# Substitutions in a nanobody against the molybdopterin synthase sulfur carrier subunit

The target is the molybdopterin synthase sulfur carrier subunit: MITLLLFAELAERLNTKEMQIDASGKSLKEVKEMVKEQHEGIAHVIDQSMIAVNEEYAEGTEVLKDGDVIAFIPPVSGG

The starting binder is a nanobody, numbered sequentially along its chain: DVQLVESGGGLVQPGGSLRLSCAASESIAGAYFMAWYRQGPGEQRELVAVILMRGSTKYADSVKGRFTISRDNAKNMVYLLMSNLRPEDTAVYYCNRNLEEPWGQGTQVTVSS

Structure prediction before any mutation:
């Protein structure tokens, strides 16, 4: 299980600051696409967001493991 | 609510330097990130620099190589060291915790000859 932290517009639109995702062993890119598919109305905000894994900035090819924490940090509000 | 007070702004010539400070009313040690944003005349508030809990940093392309963000968790302070300032850096600068309300009043930086 992976923990996804959400901030600002993402947290407001999804009405949560945190969610659990069954995505251990998937790449960061795959998880990003999974979340975009589940929440099509905010896909563009997700695409513009900075992504961190375990409090470090990460590449889309990074493979996630059980207990990892990812964060989507959106750009300026109103975007 | 965490209250944030920005200071250190002022009028500076192009090429100059300033160090901005942000004092937080509560501990920032547990914040996932602290950040500096800025809002120029007639513009939207834009991200300038981010520092994550473990100290990793990221900068907007427009300030990369010129600005340095840092945090002192023991003093609940966040800093922005700005060098080689340009007129385009003129804005009100805000610090923020986790992109959460409330925002502080900001500190004005004006780069002009």
């Amino acid at each position: 299980m992976i923990t996804l932290l959400l901030f600002a517009e993402l947290a407001e639109r999804l009405n949560t600051k945190e969610m659990q995702i069954d995505a251990s062993g998937k790449s960061l890119k795959e998880v990003k696409e999974m979340v975009k598919e589940q929440h099509e109305g905010i896909a563009h905000v997700i695409d513009q967001s900075m992504i961190a894994v375990n409090e470090e900035y990460a590449e889309g090819t990074e493979v996630l493991k059980d207990g990892d924490v990812i964060a989507f940090i959106p750009p300026v509000s109103g975007g | 609510d965490v209250q944030l007070v920005e200071s250190g702004g002022g009028l500076v010539q192009p090429g100059g330097s300033l160090r901005l400070s942000c004092a937080a009313s509560e501990s920032i040690a547990g914040a996932y990130f602290m950040a500096w944003y800025r809002q120029g005349p007639g513009e939207q508030r834009e991200l300038v620099a981010v520092i994550l809990m473990r100290g990793s940093t990221k900068y907007a392309d427009s300030v990369k190589g010129r600005f340095t963000i840092s945090r002192d968790n023991a003093k609940n302070m966040v800093y922005l060291l700005m060098s080689n300032l340009r007129p385009e850096d003129t804005a009100v600068y805000y610090c923020n915790r986790n992109l959460e309300e409330p925002w502080g009043q900001g500190t004005q930086v004006t780069v002009s000859s």

All structures and binding outcomes here are computed predictions, not measurements.

## 1. Binder positions 53 and 54

The first mutant changes methionine 53 to arginine and arginine 54 to lysine in the binder's CDR2 loop. Both original residues rest against target Glu55. If tested, the pair should come out ahead of the starting design, and it becomes the running best.

Arg53 adds a salt bridge to target Glu55, while Lys54 hydrogen-bonds to the backbone of target Asn54. Pairing opposite charges plausibly helps, though either substitution could be responsible.

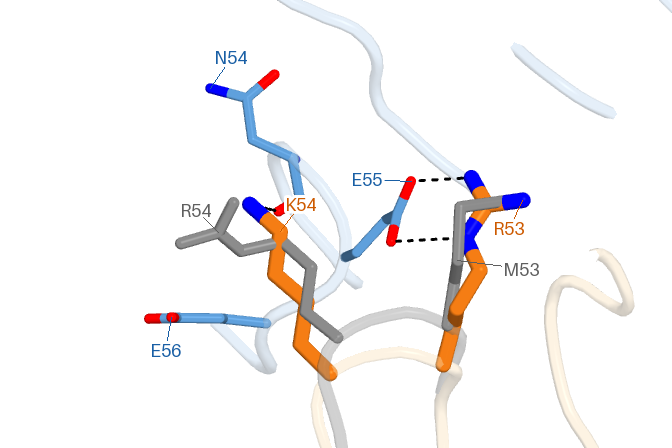
Methionine 53 to arginine and arginine 54 to lysine near target Asn54 and Glu55, with old side chains gray, new ones orange and target residues blue. The close-ups each come from a single predicted structure, whose polar contacts are dashed; the text goes by what most predictions agree on, which may be fewer bonds.

## 2. Binder positions 32 and 98

Next come tyrosine 32 to phenylalanine and asparagine 98 to phenylalanine. Tyr32 touches target Leu5, Phe7, Glu55 and Ala71 and hydrogen-bonds to the Glu55 backbone; Asn98 touches target Phe7. The pair probably impairs predicted binding and is dropped.

Phe32 picks up target Ala52 but loses Phe7 and the hydrogen bond. The missing hydroxyl may matter, as may the extra bulk at 98.

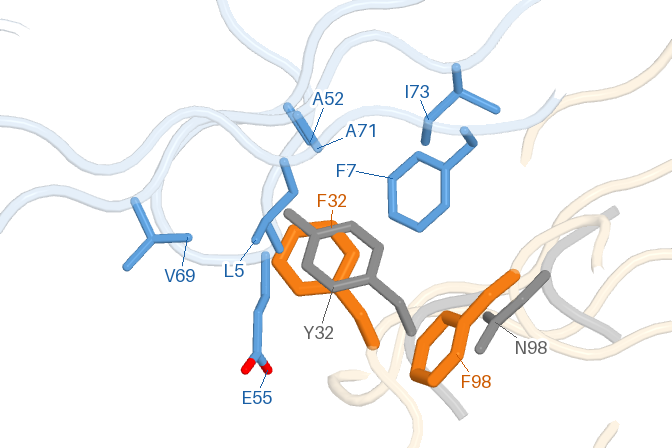
Tyrosine 32 and asparagine 98, each to phenylalanine, near target Leu5, Phe7 and Glu55.

## 3. Binder positions 50 and 52

This mutant changes valine 50 to methionine and leucine 52 to tyrosine. Val50 meets target Met50, and Leu52 lies along target Glu55, Glu56 and Tyr57. The variant will presumably show computed binding on par with the running best, which stays.

Both larger side chains reach target Ile73, but binder contacts slip at target Glu56 and Tyr57, suggesting an even trade.

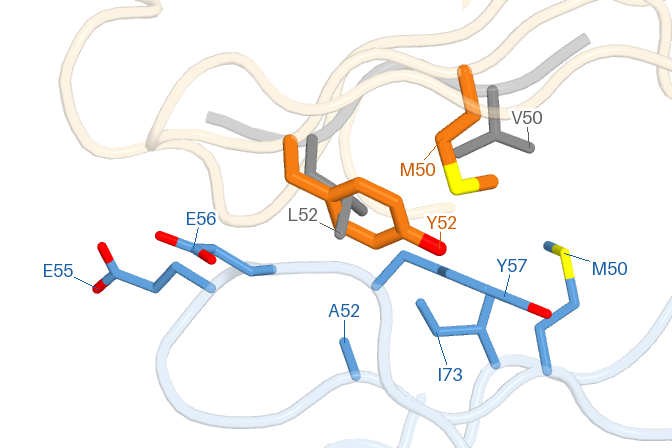
Valine 50 to methionine and leucine 52 to tyrosine near target Met50, Tyr57 and Ile73.

## 4. Binder positions 53 and 58

Here arginine 53 to histidine accompanies lysine 58 to tyrosine. Arg53 forms the salt bridge with target Glu55, and Lys58 lies against target Met50 and Tyr57. The pair is predicted to render the binder neither more nor less potent, and is not kept.

His53 loses the bridge, while Tyr58 keeps both neighbors. New framework hydrogen bonds to target Pro74 and Ser77 may compensate.

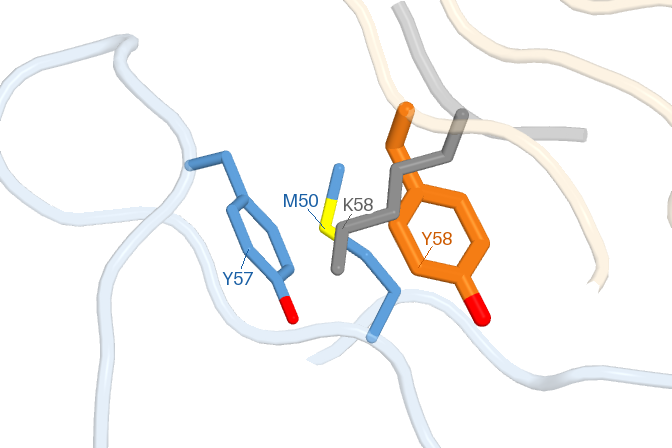
Lysine 58 to tyrosine beside target Met50 and Tyr57.

## 5. Binder positions 54, 58 and 98

Three changes are made: lysine 54 to arginine, lysine 58 to tyrosine and asparagine 98 to leucine. Lys54 contacts target Asn54 and Glu55, Lys58 target Met50 and Tyr57, and Asn98 target Phe7. The predicted outcome for binding is a decline.

The mutant cannot be placed reliably on the target, so contacts offer no explanation. Arg54 and Tyr58 have each appeared in workable complexes, casting some suspicion on Leu98.

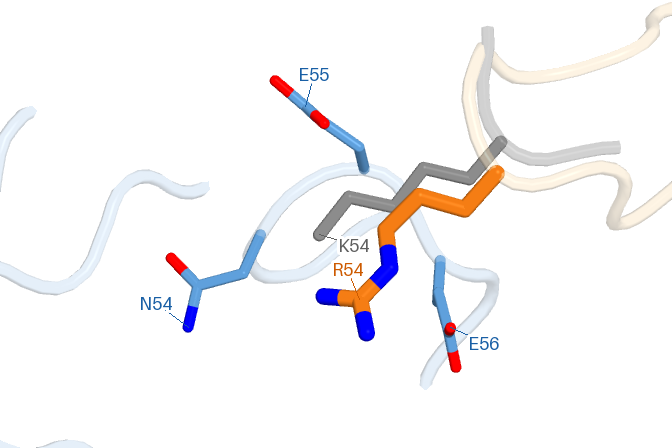
Lysine 54 to arginine beside target Asn54, Glu55 and Glu56.

## 6. Binder positions 52 and 58

The substitutions are leucine 52 to asparagine and lysine 58 to arginine. Between them, the old residues cover target Met50 and Glu55 through Tyr57. If tested, this mutant should fall behind the running best.

Arg58 keeps lysine's contacts, but Asn52 trades its packing for a hydrogen bond to the target's Glu55 backbone. Binder Tyr32 loses its own bond there, along with target Phe7 and Ala71, so asparagine may be displacing a useful neighbor.

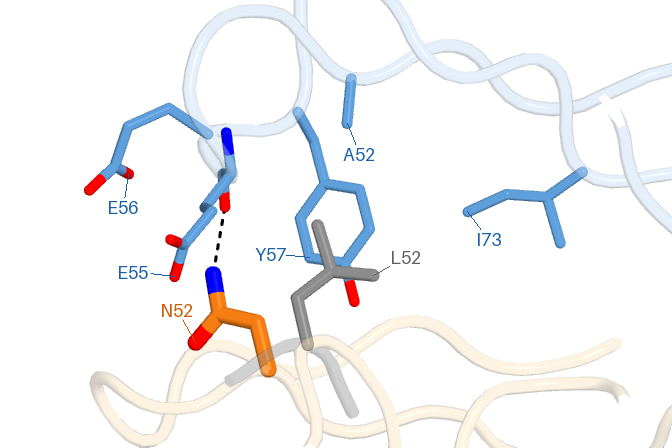
Leucine 52 to asparagine beside target Glu55, Glu56 and Tyr57.

## 7. Binder positions 33 and 52

Phenylalanine 33 to leucine is paired with leucine 52 to histidine. Phe33 sits against target Phe7 and Ile73, and Leu52 against target Glu55 through Tyr57. Together they probably weaken modelled binding.

No dependable structure emerges. A smaller side chain at 33 and a more polar one at 52 could both erode hydrophobic packing.

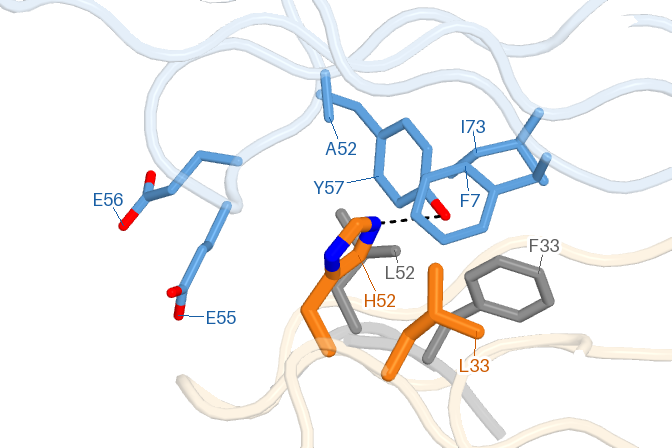
Phenylalanine 33 to leucine and leucine 52 to histidine near target Phe7, Tyr57 and Ile73.

## 8. Binder positions 33 and 58

This mutant takes phenylalanine 33 to valine, beside target Phe7 and Ile73, and lysine 58 to tryptophan, beside target Met50 and Tyr57. It is expected to bind about as well as the running best, which stays.

Val33 no longer reaches target Ile73, Trp58 retains both partners, and binder Tyr37 gains target Ser77. Gains may offset losses, and a ring at 33 appears dispensable in this combination.

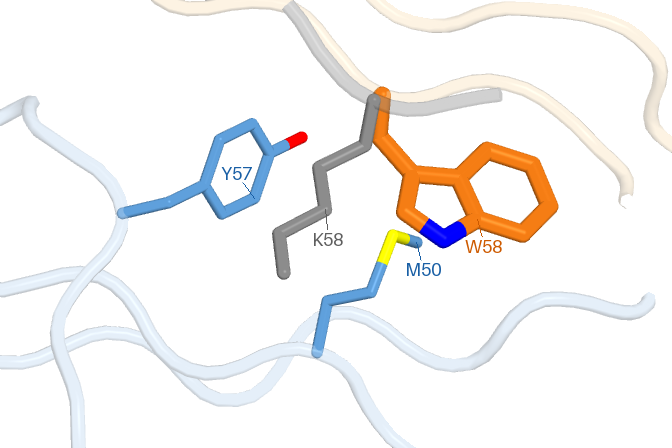
Lysine 58 to tryptophan beside target Met50 and Tyr57.

## 9. Binder positions 52, 58 and 98

Leucine 52 to tyrosine, lysine 58 to leucine and asparagine 98 to valine come together. The first two old residues share target Tyr57, while Asn98 touches target Phe7. In the prediction, the trio renders the binder far less potent.

The binding geometry is too uncertain to interpret. Tyr52 is tolerated in mutant 3, which points toward the other substitutions or the combination.

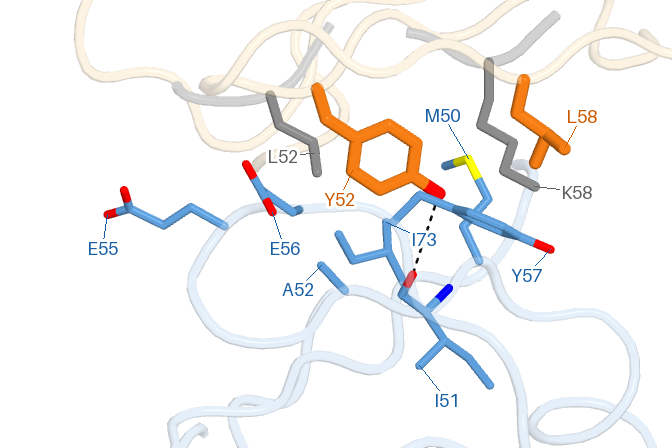
Leucine 52 to tyrosine and lysine 58 to leucine near target Met50, Glu55 and Tyr57.

## 10. Binder positions 33 and 98

Two residues touching target Phe7 are changed: phenylalanine 33 to methionine and asparagine 98 to isoleucine. The computed outcome for binding is a decline.

Again there is no trustworthy arrangement to inspect. Every mutant with a hydrophobic residue at 98 has fared worse, hinting that small, polar asparagine suits the site, although it never changes alone.

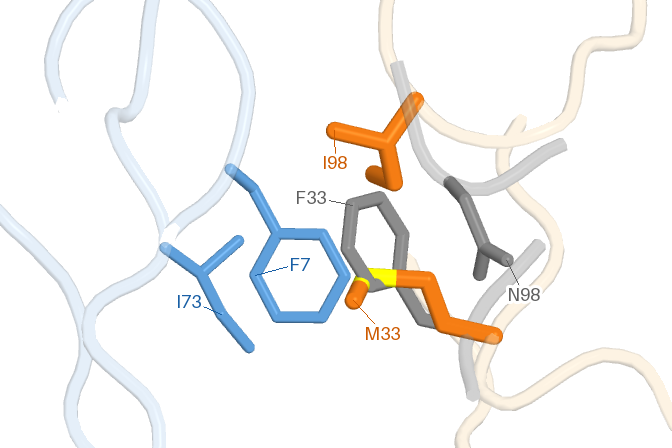
Phenylalanine 33 to methionine and asparagine 98 to isoleucine near target Phe7 and Ile73.

## 11. Binder positions 56 and 57

The substitutions are serine 56 to alanine and threonine 57 to isoleucine. Ser56 rests on target Tyr57, which binder Thr57 only grazes. If tested, this mutant should come out far ahead, and it becomes the running best.

Contacts at these two positions hardly change, but binder Arg45, Leu99 and Trp103 now meet target Val76. Removing two hydroxyls may ease burial or settle the loop; the local contacts do not explain so large a gain.

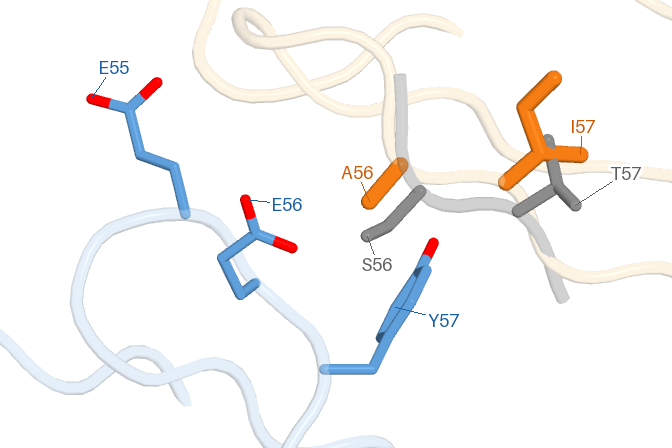
Serine 56 to alanine and threonine 57 to isoleucine near target Glu56 and Tyr57.

## 12. Binder positions 32, 50 and 52

This mutant combines tyrosine 32 to lysine, valine 50 to isoleucine and leucine 52 to methionine. Tyr32 now nestles among target Leu5, Phe7, Ala52, Glu55, Ala71 and Ile73; the other two cover target Met50, Glu55 and Tyr57. The combination probably impairs predicted binding severely.

Ile50 and Met52 both gain target Ile73, but Lys32 retains only target Leu5 and Phe7. A flexible, charged chain seems a poor replacement for a ring on this largely hydrophobic patch.

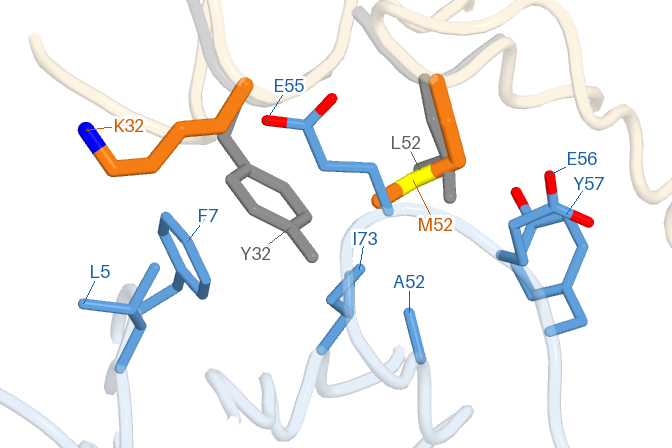
Tyrosine 32 to lysine and leucine 52 to methionine near target Leu5, Phe7 and Ile73.

## 13. Binder positions 50 and 100

Valine 50 to proline accompanies glutamate 100 to aspartate. Val50 touches target Met50, and Glu100 forms a salt bridge with target Lys17. The variant will presumably show weaker computed binding than the running best.

Pro50 keeps valine's contact and adds a hydrogen bond from its backbone to target Tyr57. Asp100, one carbon shorter than glutamate, scarcely reaches target Lys17, making the lost bridge the likelier cause.

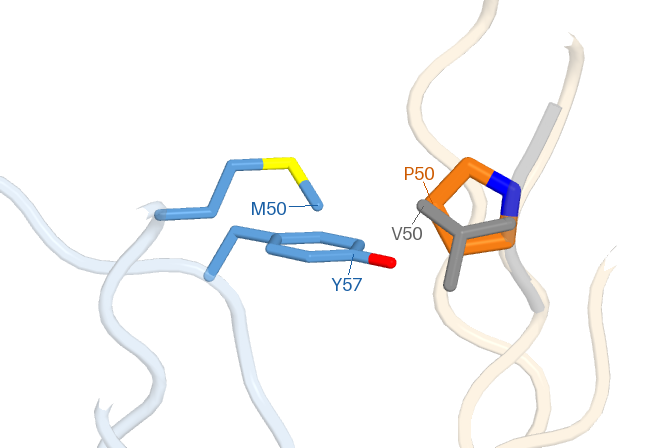
Valine 50 to proline beside target Met50 and Tyr57.

## 14. Binder positions 32, 52 and 54

Next are tyrosine 32 to lysine, leucine 52 to lysine and lysine 54 to asparagine. All three old residues touch target Glu55, and Tyr32 also covers the hydrophobic patch. The changes are predicted to leave the binder much less potent.

No convincing complex results. Despite the target's nearby glutamates, positive charge at 32 and 52 apparently cannot replace nonpolar packing.

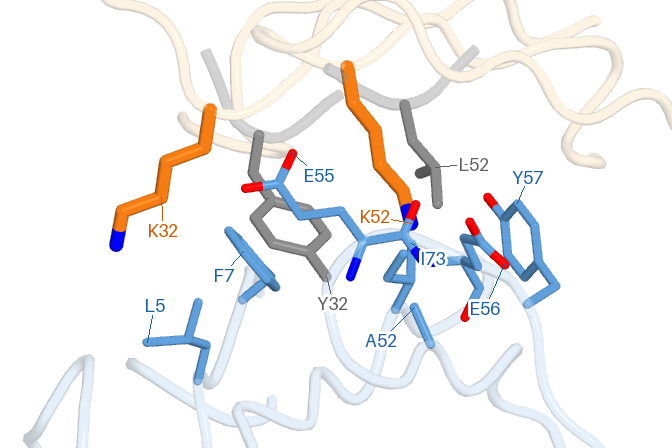
Tyrosine 32 and leucine 52, each to lysine, near target Phe7, Glu55 and Tyr57.

## 15. Binder positions 50, 58 and 99

The changes are valine 50 to proline, lysine 58 to alanine and leucine 99 to glycine. Val50 and Lys58 share target Met50, while Leu99 touches target Ala8, Pro74 and Val76. The predicted outcome for binding is an improvement, and all three enter the running best.

Pro50 again bonds to target Tyr57, and Ala58 preserves lysine's contacts. The backbones of binder Gly99 and Arg45 hydrogen-bond to target Ser77. Removing leucine may let the target's tail settle differently, though no substitution is isolated.

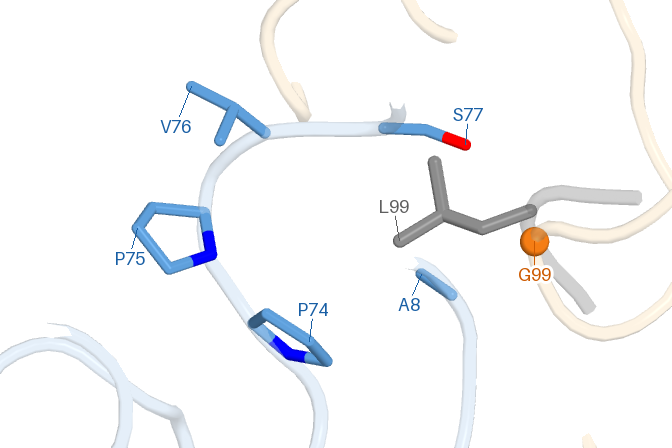
Leucine 99 to glycine near target Ala8, Pro74, Val76 and Ser77.

## 16. Binder positions 33, 52 and 56

This mutant takes phenylalanine 33 to isoleucine, leucine 52 to phenylalanine and alanine 56 to tyrosine. Phe33 meets target Phe7 and Ile73; the others line target Glu55 through Tyr57. If tested, it should land far behind the running best.

Ile33 and Tyr56 keep their partners, while Phe52 leaves target Tyr57 for Met50, Ala52 and Ile73. The hydrogen bonds from binder Pro50 and Gly99 disappear, suggesting that the new rings push the interface out of register.

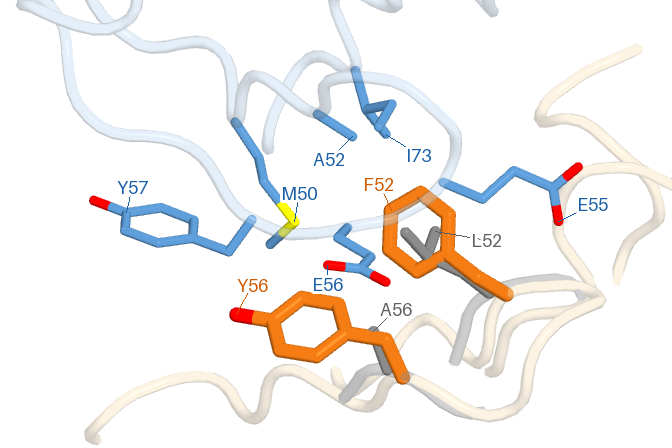
Leucine 52 to phenylalanine and alanine 56 to tyrosine near target Met50, Glu56 and Tyr57.

## 17. Binder positions 50 and 51

Proline 50 to phenylalanine joins isoleucine 51 to lysine. Pro50 touches target Met50 and bonds to target Tyr57, which Ile51 merely brushes. The pair probably damages modelled binding badly.

Phe50 gains target Ile73 but loses the hydrogen bond, and several neighboring contacts vanish. Lys51 finds no consistent partner on the target. The ring may crowd the interface, or the charge may disturb the binder's own packing.

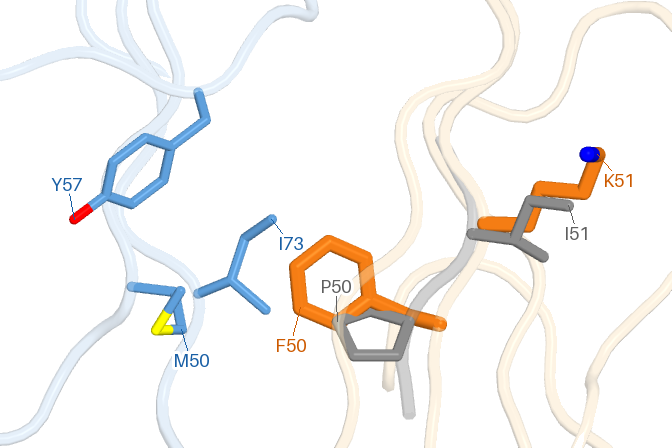
Proline 50 to phenylalanine and isoleucine 51 to lysine near target Met50, Tyr57 and Ile73.

## 18. Binder positions 50, 54 and 58

Two reversions, proline 50 to valine and alanine 58 to lysine, accompany lysine 54 to glycine. Pro50 and Ala58 contact target Met50 and Tyr57, and Lys54 touches target Glu55. The variant is expected to bind more weakly than the running best.

Gly54 hardly meets target Glu55, and the hydrogen bonds from binder positions 50 and 99 are lost. Gly99 itself remains, so its bond may depend on the surrounding substitutions.

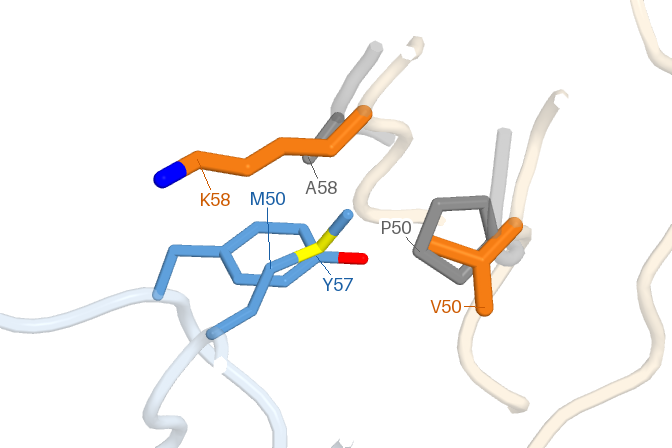
Proline 50 to valine and alanine 58 to lysine beside target Met50 and Tyr57.

## The final design and what the target wants

Mutant 15 is the overall best, carrying Pro50, Arg53, Lys54, Ala56, Ile57, Ala58 and Gly99. It is predicted to bind far better than the starting design, with moderate confidence in the modelled interface.

Its sequence is: DVQLVESGGGLVQPGGSLRLSCAASESIAGAYFMAWYRQGPGEQRELVAPILRKGAIAYADSVKGRFTISRDNAKNMVYLLMSNLRPEDTAVYYCNRNGEEPWGQGTQVTVSS

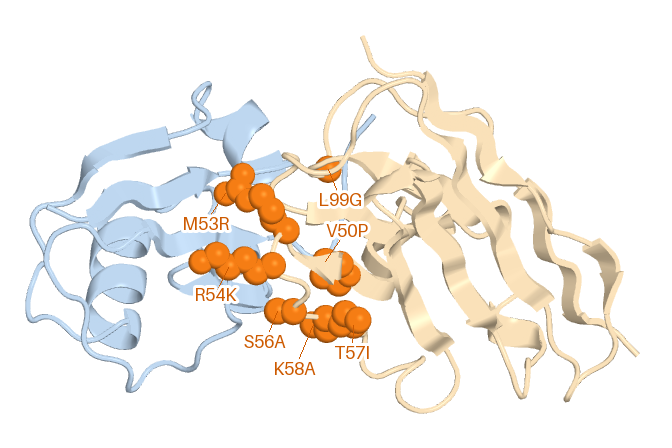
The final complex, with the target pale blue, the binder pale orange and side chains that differ from the start as orange spheres.

The predictions favor a binder that covers the target's hydrophobic Leu5, Phe7, Ala71 and Ile73 with tyrosine at 32 and a nonpolar residue such as phenylalanine at 33. Around target Met50 and Tyr57, they favor modest nonpolar side chains: binder Pro50, Leu52, Ala56 and Ala58, with Ile57 alongside. Charge appears useful where it reaches a partner, as binder Arg53 does with target Glu55 and binder Glu100 with target Lys17. Asparagine at 98 seems to suit target Phe7, while binder Gly99 and the framework hold the target's tail from Pro75 to Ser77.

The predictions disfavor mutants with lysine at 32, polar or charged residues at 52, hydrophobic residues at 98 or a shorter acid at 100. Rings at both 52 and 56, or Phe50 with Lys51, also fare poorly. Because every mutant combines substitutions, these preferences are inferences about combinations and remain unproven for any single position.